# Mutating a minibinder against a Streptomyces PucR helix-turn-helix protein

The target was a PucR C-terminal helix-turn-helix domain-containing protein from an unclassified Streptomyces.

Target sequence: MALLLAGAPADVRDVYRTTVLGPLPGAGRGSGAMLLETLEVFLAHDCSWTRTAEALHIHVNTVHYRVERIEVLTGRDLSRPDGRVDLRAALLCR

Starting binder sequence: MKEFFKSLYEIARAIVKPSQLIYLENLYKDAIMLIEDGEMDAKGFAHYKREFVNYIIEGLRNQ

Modelled complex:
């Protein structure tokens, strides 16, 4: 899936990214960027709460809070493989 | 609402361990960013208040 999206035309990639991420990149003036960074770090650390917290220098409770907000804004469930795959693919389409 | 979190931050900052300062600064930055963006709701307010209070409680126990 990710390799197929990486080769897709830019307008197809933009539609996929916008559909999956929804309002996340544009939420607020800075809070959307914060959530996006958290998502990237969370996925890069295999969805590890502790490693994400350490990498971002925030408490694990704040990682849980941010992930909940990401799930609300994107409509994707990060506890499920399907949700993680969709969000990984969307981040590659940026 | 910003003044409330500024007061909690200054209290916590005075009593946490040096190793916790970066975590506390990030907590404060997040709370202020959400307020300034208009994204602080009741759940977020409760979360950030609780996290600041937890730092203060821990700092007082370590005195």
């Amino acid at each position: 899936m990710a390799l197929l999206l990486a080769g897709a035309p830019a307008d197809v990639r933009d539609v996929y990214r916008t559909t999956v991420l929804g309002p996340l990149p544009g939420a607020g003036r800075g809070s959307g960027a914060m959530l996006l960074e958290t998502l990237e770090v969370f996925l890069a650390h295999d969805c590890s709460w502790t490693r994400t917290a350490e990498a971002l220098h925030i408490h694990v409770n704040t990682v849980h809070y941010r992930v909940e907000r990401i799930e609300v804004l994107t409509g994707r469930d990060l506890s499920r493989p399907d949700g993680r795959v969709d969000l990984r693919a969307a981040l590659l389409c940026r | 609402m910003k003044e409330f979190f500024k007061s909690l931050y200054e209290i916590a900052r005075a009593i946490v361990k040096p190793s916790q300062l970066i975590y506390l600064e990030n907590l404060y930055k997040d709370a202020i960013m959400l307020i300034e963006d208009g994204e602080m709701d009741a759940k977020g307010f409760a979360h950030y208040k609780r996290e600041f209070v937890n730092y203060i409680i821990e700092g007082l126990r370590n005195q």

Every structure here was predicted, and every verdict on binding was computed from those structures rather than measured.

Design 1. The G44I variant, modelled in complex with the target, was seemingly a weaker binder. Gly44, in the binder's third helix, had only grazed target Tyr65, and with isoleucine the binder could not be placed reliably. A branched side chain may not fit so near that ring, and the starting binder remained the parent sequence.

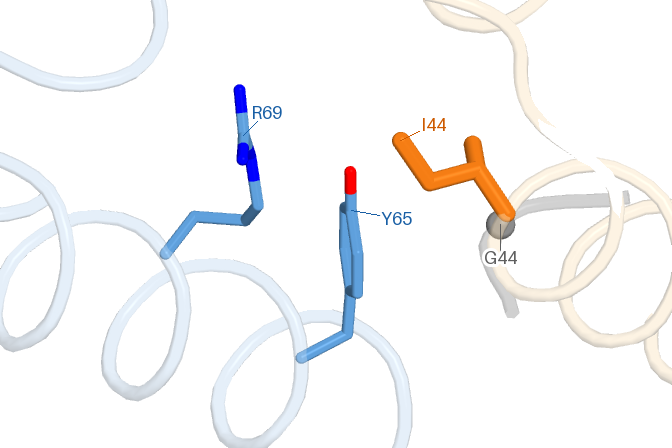
G44I beside target Tyr65 and Arg69, with the old side chain in gray, the new one in orange and target residues in blue. Each close-up shows one of several predicted models, with close polar atoms joined by dashes; a bond that most other predictions lack is treated as absent in the text.

Design 2. Under E51D, predicted affinity for the target went down. Binder Glu51, also in helix 3, had lain against target Asn61 and hydrogen-bonded to it, whereas aspartate gave no dependable complex. Aspartate keeps the charge but is one carbon shorter, which suggests that reach mattered.

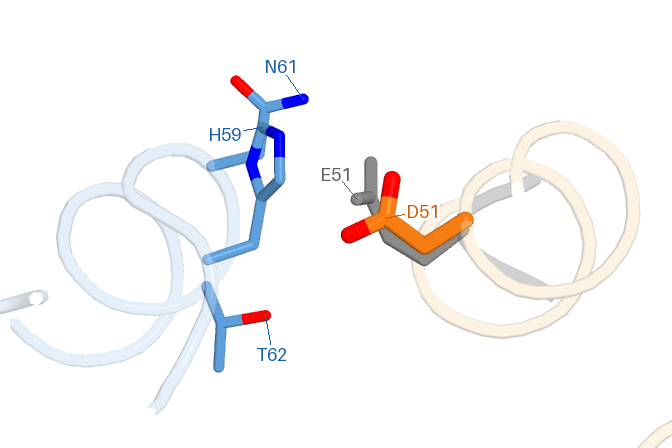
E51D with target His59, Asn61 and Thr62.

Design 3. Given E51H, the variant was expected to fall short of the parent sequence in binding the target. Its position on the target became uncertain. Histidine can form hydrogen bonds, but its rigid ring probably could not meet target Asn61 as the flexible glutamate had.

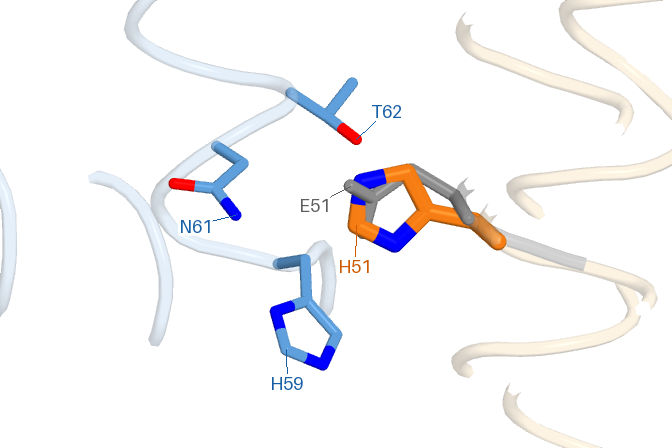
E51H with target His59, Asn61 and Thr62.

Design 4. With H47Q introduced, the binder's computed affinity fell. His47, in binder helix 3, had nestled among target Asn61, Thr62 and Tyr65 and hydrogen-bonded to Thr62. Glutamine yielded no convincing bound arrangement, perhaps because a flexible amide fills that space less well than a flat ring.

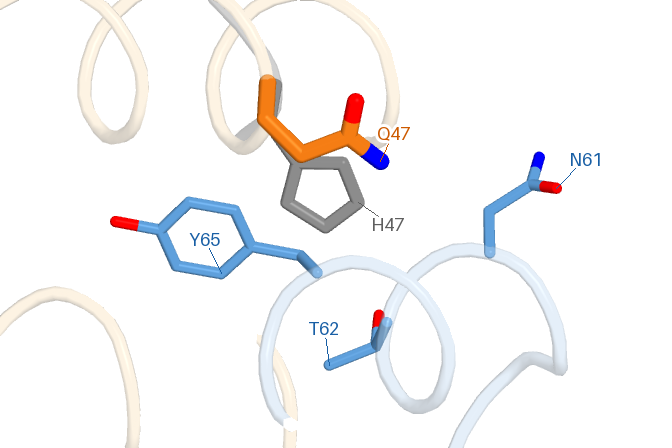
H47Q among target Asn61, Thr62 and Tyr65.

Design 5. Modelled with the target, the Y48M variant appeared to bind more weakly. Tyr48, in binder helix 3, had rested against target Tyr65, and methionine left the binding mode unresolved. The contact may need an aromatic face that a thin hydrophobic chain cannot supply.

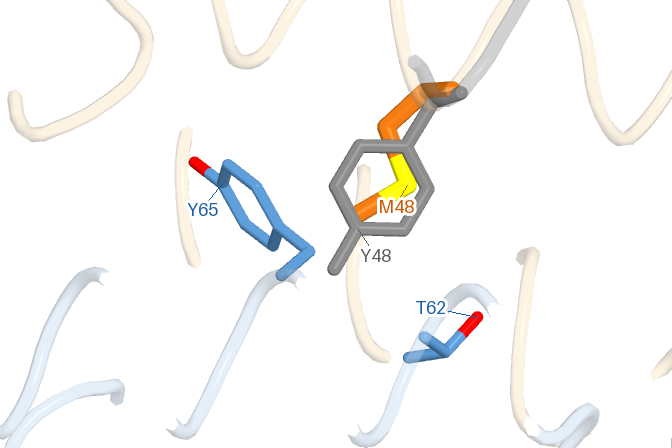
Y48M near target Thr62 and Tyr65.

Design 6. Under Y48W, modelled affinity dropped. Tryptophan kept an aromatic ring where the binder had met target Tyr65, yet no reliable complex emerged. Tyrosine's size or hydroxyl group seemed to matter too, and Tyr48 stayed.

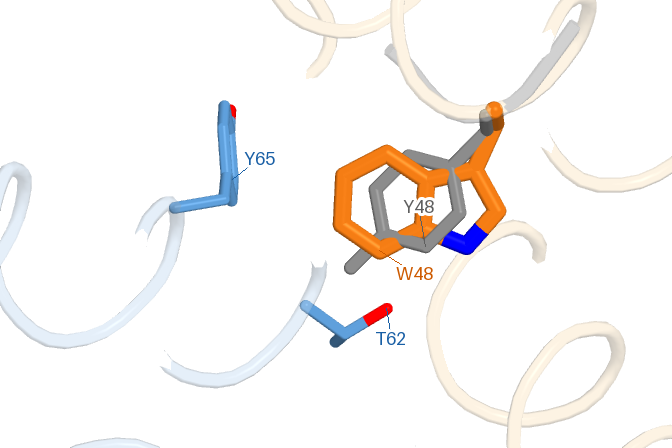
Y48W near target Thr62 and Tyr65.

Design 7. Given K43I, the variant was expected to bind about as well as the parent sequence. Lys43, in binder helix 3, had formed a salt bridge with target Glu68, while isoleucine merely brushed target Tyr65. Binder Met33 also lost its contact with target Met34. Neither interaction seemed essential, but without a gain the mutation was not kept.

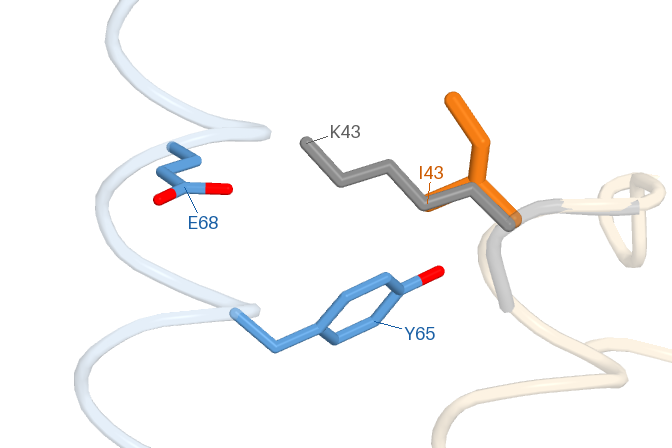
K43I with target Tyr65 and Glu68.

Design 8. With H47F introduced, predicted affinity held steady. Phenylalanine gave up the hydrogen bond to target Thr62 but still sat against Asn61, Thr62 and Tyr65. Set beside the glutamine result, this suggested that ring shape counted for more than polarity. The parent sequence retained His47.

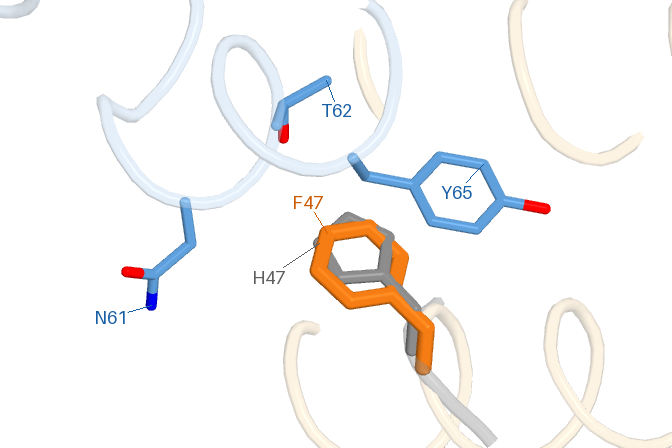
H47F among target Asn61, Thr62 and Tyr65.

Design 9. The Y55F variant, modelled on the target, was seemingly a stronger binder. Tyr55, in binder helix 3, had scarcely reached target His59, whereas phenylalanine packed against it. Removing the hydroxyl may have let the two rings settle together. This variant became the parent sequence.

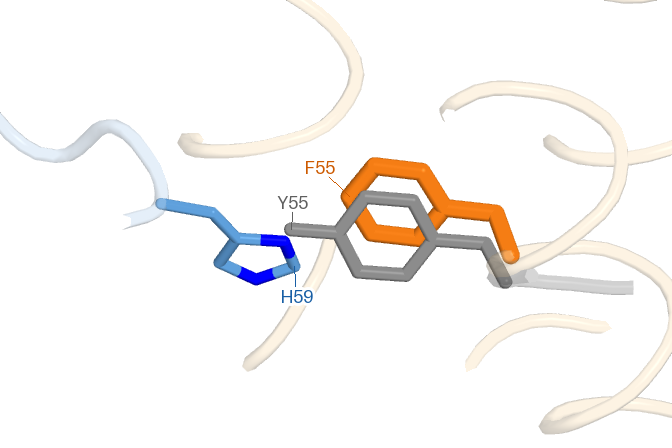
Y55F beside target His59.

Design 10. Under K43H, computed affinity stayed about level. The binder exchanged its salt bridge to target Glu68 for packing against target Tyr65. Either the two contacts were of similar worth or neither contributed much, and Lys43 remained.

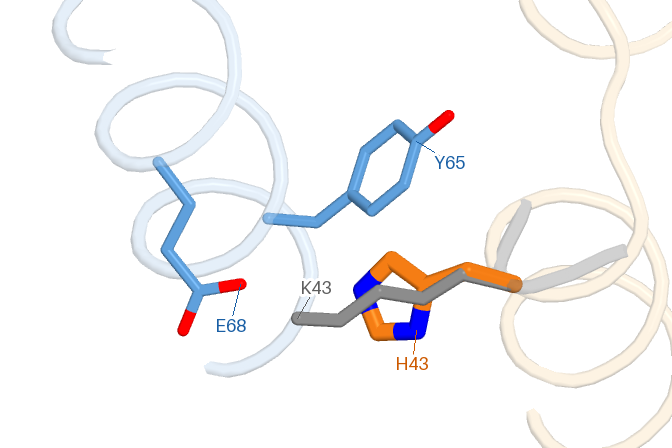
K43H with target Tyr65 and Glu68.

Design 11. Given D41P, the variant was expected to bind less well than the parent sequence. Asp41, in the binder loop before helix 3, had lightly touched target Tyr65 and Arg69, and proline kept only the touch on Tyr65. Such faint contacts hardly explain the result, though proline may have constrained the loop unfavorably.

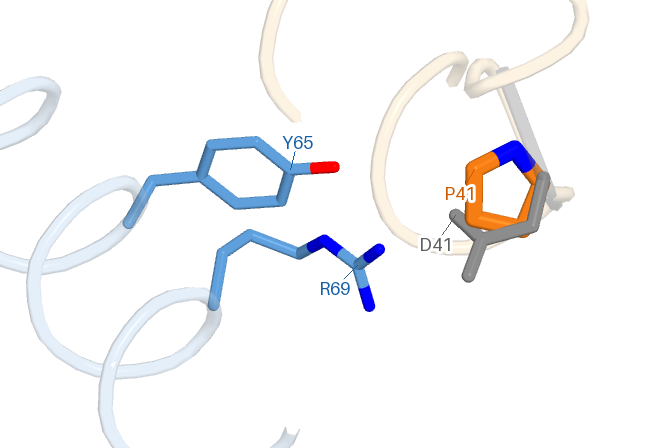
D41P near target Tyr65 and Arg69.

Design 12. With K43E introduced, modelled affinity was essentially unchanged, and the mutation was not carried forward. The salt bridge to target Glu68 gave way to two neighboring negative charges. Tolerance of even a charge reversal suggested that this pair mattered little, as is common where water screens the charges.

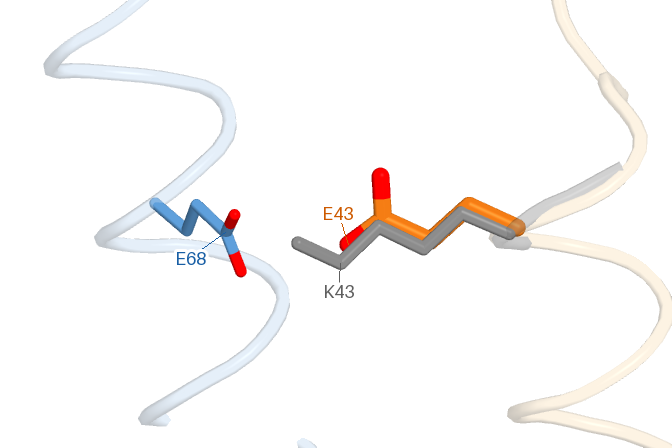
K43E beside target Glu68.

Design 13. The E51S variant looked like a weaker binder when modelled with the target. No trustworthy complex was found, and serine was probably too short to replace glutamate's hydrogen bond to target Asn61. Like aspartate and histidine, it pointed to a need for a long, flexible polar side chain.

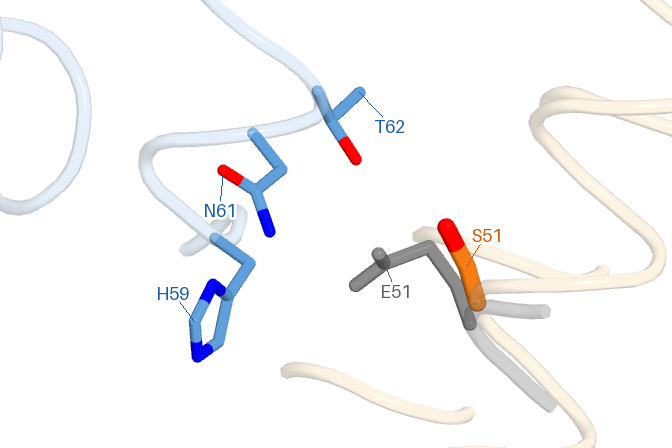
E51S with target His59, Asn61 and Thr62.

Design 14. Under L34F, predicted affinity for the target went up. Leu34, in binder helix 2, had only skimmed target Ser31 and Tyr65. Phenylalanine pressed against target Ser31, Met34, Leu35, Tyr65 and Arg69, apparently filling a largely hydrophobic hollow that leucine had left partly empty. Binder Glu39 also gained a backbone hydrogen bond with target Arg69, while binder Asp30 lost its packing against target Met34. L34F joined Y55F in the parent sequence.

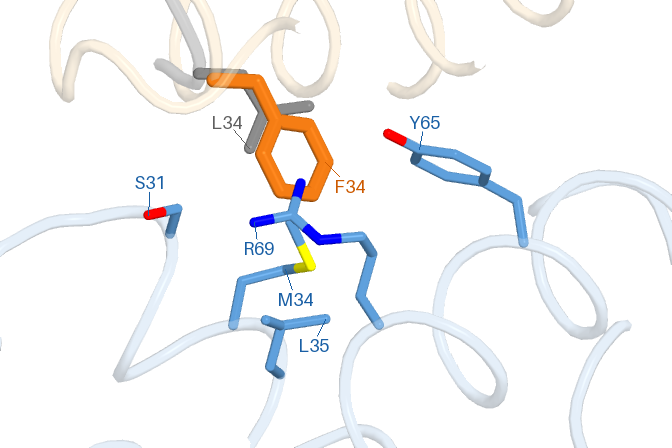
L34F among target Ser31, Met34, Leu35, Tyr65 and Arg69.

Design 15. Given F34A, the variant was expected to fall far short of the parent sequence in binding. With the ring cut back to a methyl group, the binder had no well-defined place on the target. This supported the idea that bulk between target Met34, Leu35 and Tyr65 anchored the complex.

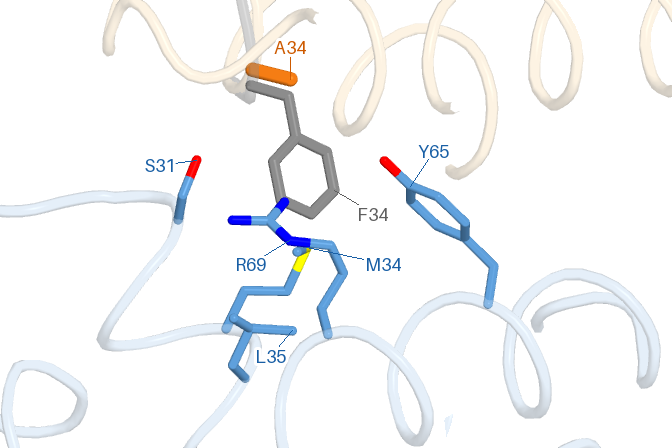
F34A among target Ser31, Met34, Leu35, Tyr65 and Arg69.

Design 16. With M33A introduced, computed affinity held steady. Met33, in binder helix 2, had covered target Gly30, Ser31 and Met34, while alanine reached only Ser31. Binder Asp30 regained contact with target Met34, possibly offsetting the loss. The methionine seemed dispensable, although it stayed in the parent sequence.

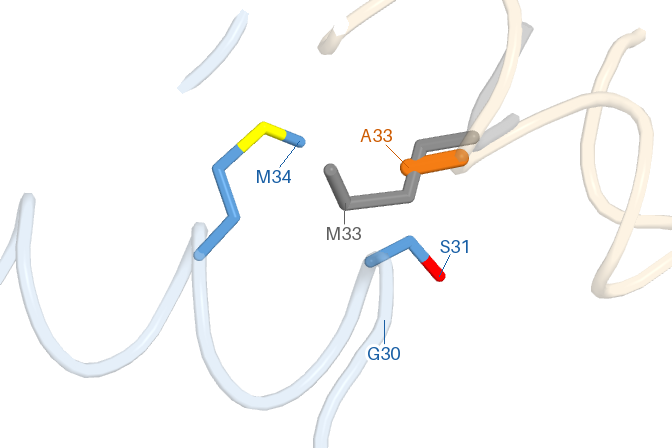
M33A with target Gly30, Ser31 and Met34.

Design 17. The H47W variant, modelled in complex with the target, was seemingly a much weaker binder. Histidine and phenylalanine had both fitted against target Asn61, Thr62 and Tyr65, but tryptophan produced no credible placement. The site probably had room for only a single ring.

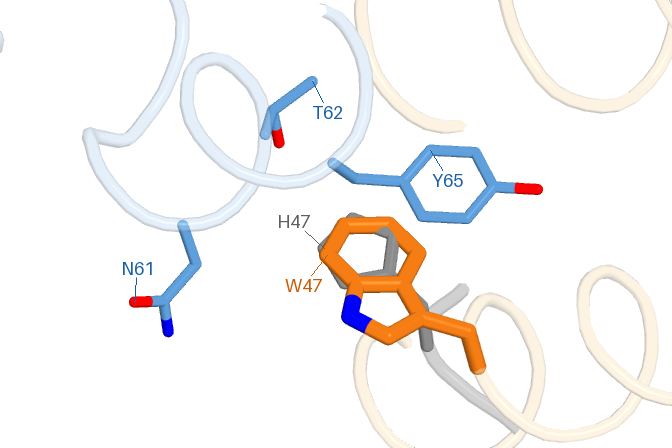
H47W among target Asn61, Thr62 and Tyr65.

Design 18. Under D30G, predicted affinity rose, and the mutation was kept. Asp30, in binder helix 2, had formed a salt bridge with target Arg66, whereas glycine made only glancing contact with target Met34 and Arg66. Those local contacts do not explain the gain, and glycine usually destabilizes helices. However, binder Asp41 acquired a hydrogen bond to target Tyr65, so removing the side chain may have let the binder seat itself better.

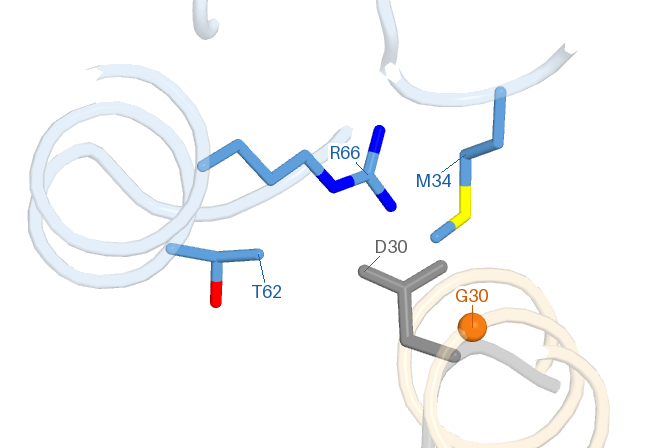
D30G near target Met34, Thr62 and Arg66.

The best design overall carried D30G/L34F/Y55F. It was predicted to bind far better than the starting binder, with moderate confidence in the modelled interface.

Final binder sequence: MKEFFKSLYEIARAIVKPSQLIYLENLYKGAIMFIEDGEMDAKGFAHYKREFVNFIIEGLRNQ

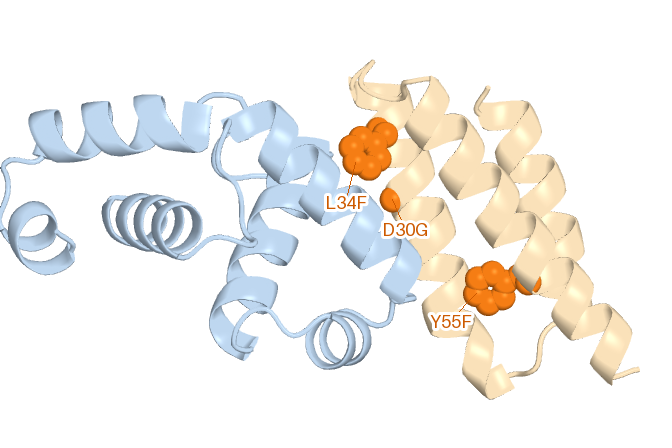
The whole final complex, with the target in pale blue, the binder in pale orange and the side chains that differ from the start as orange spheres.

For this target, the predictions favor aromatic rings of well-matched size. On the binder, that means phenylalanine at 34 against target Met34, Leu35 and Tyr65, histidine or phenylalanine at 47 beside target Thr62, tyrosine at 48 against target Tyr65, and phenylalanine at 55 against target His59. They also favor glutamate at binder position 51 to reach target Asn61, and glycine over aspartate at binder position 30.

Other contacts persisted but were never tested. Binder Ile22 and Tyr23 lay against target His57, binder Asn26 hydrogen-bonded to the target backbone at Leu56 and His57, and binder Asp37 and Glu39 engaged target Ser31 and Arg69, respectively. Binder positions 33 and 43 tolerated the mutations tried. The predictions argue against giving the binder alanine at 34, proline at 41, isoleucine at 44, glutamine or tryptophan at 47, methionine or tryptophan at 48, or aspartate, histidine or serine at 51.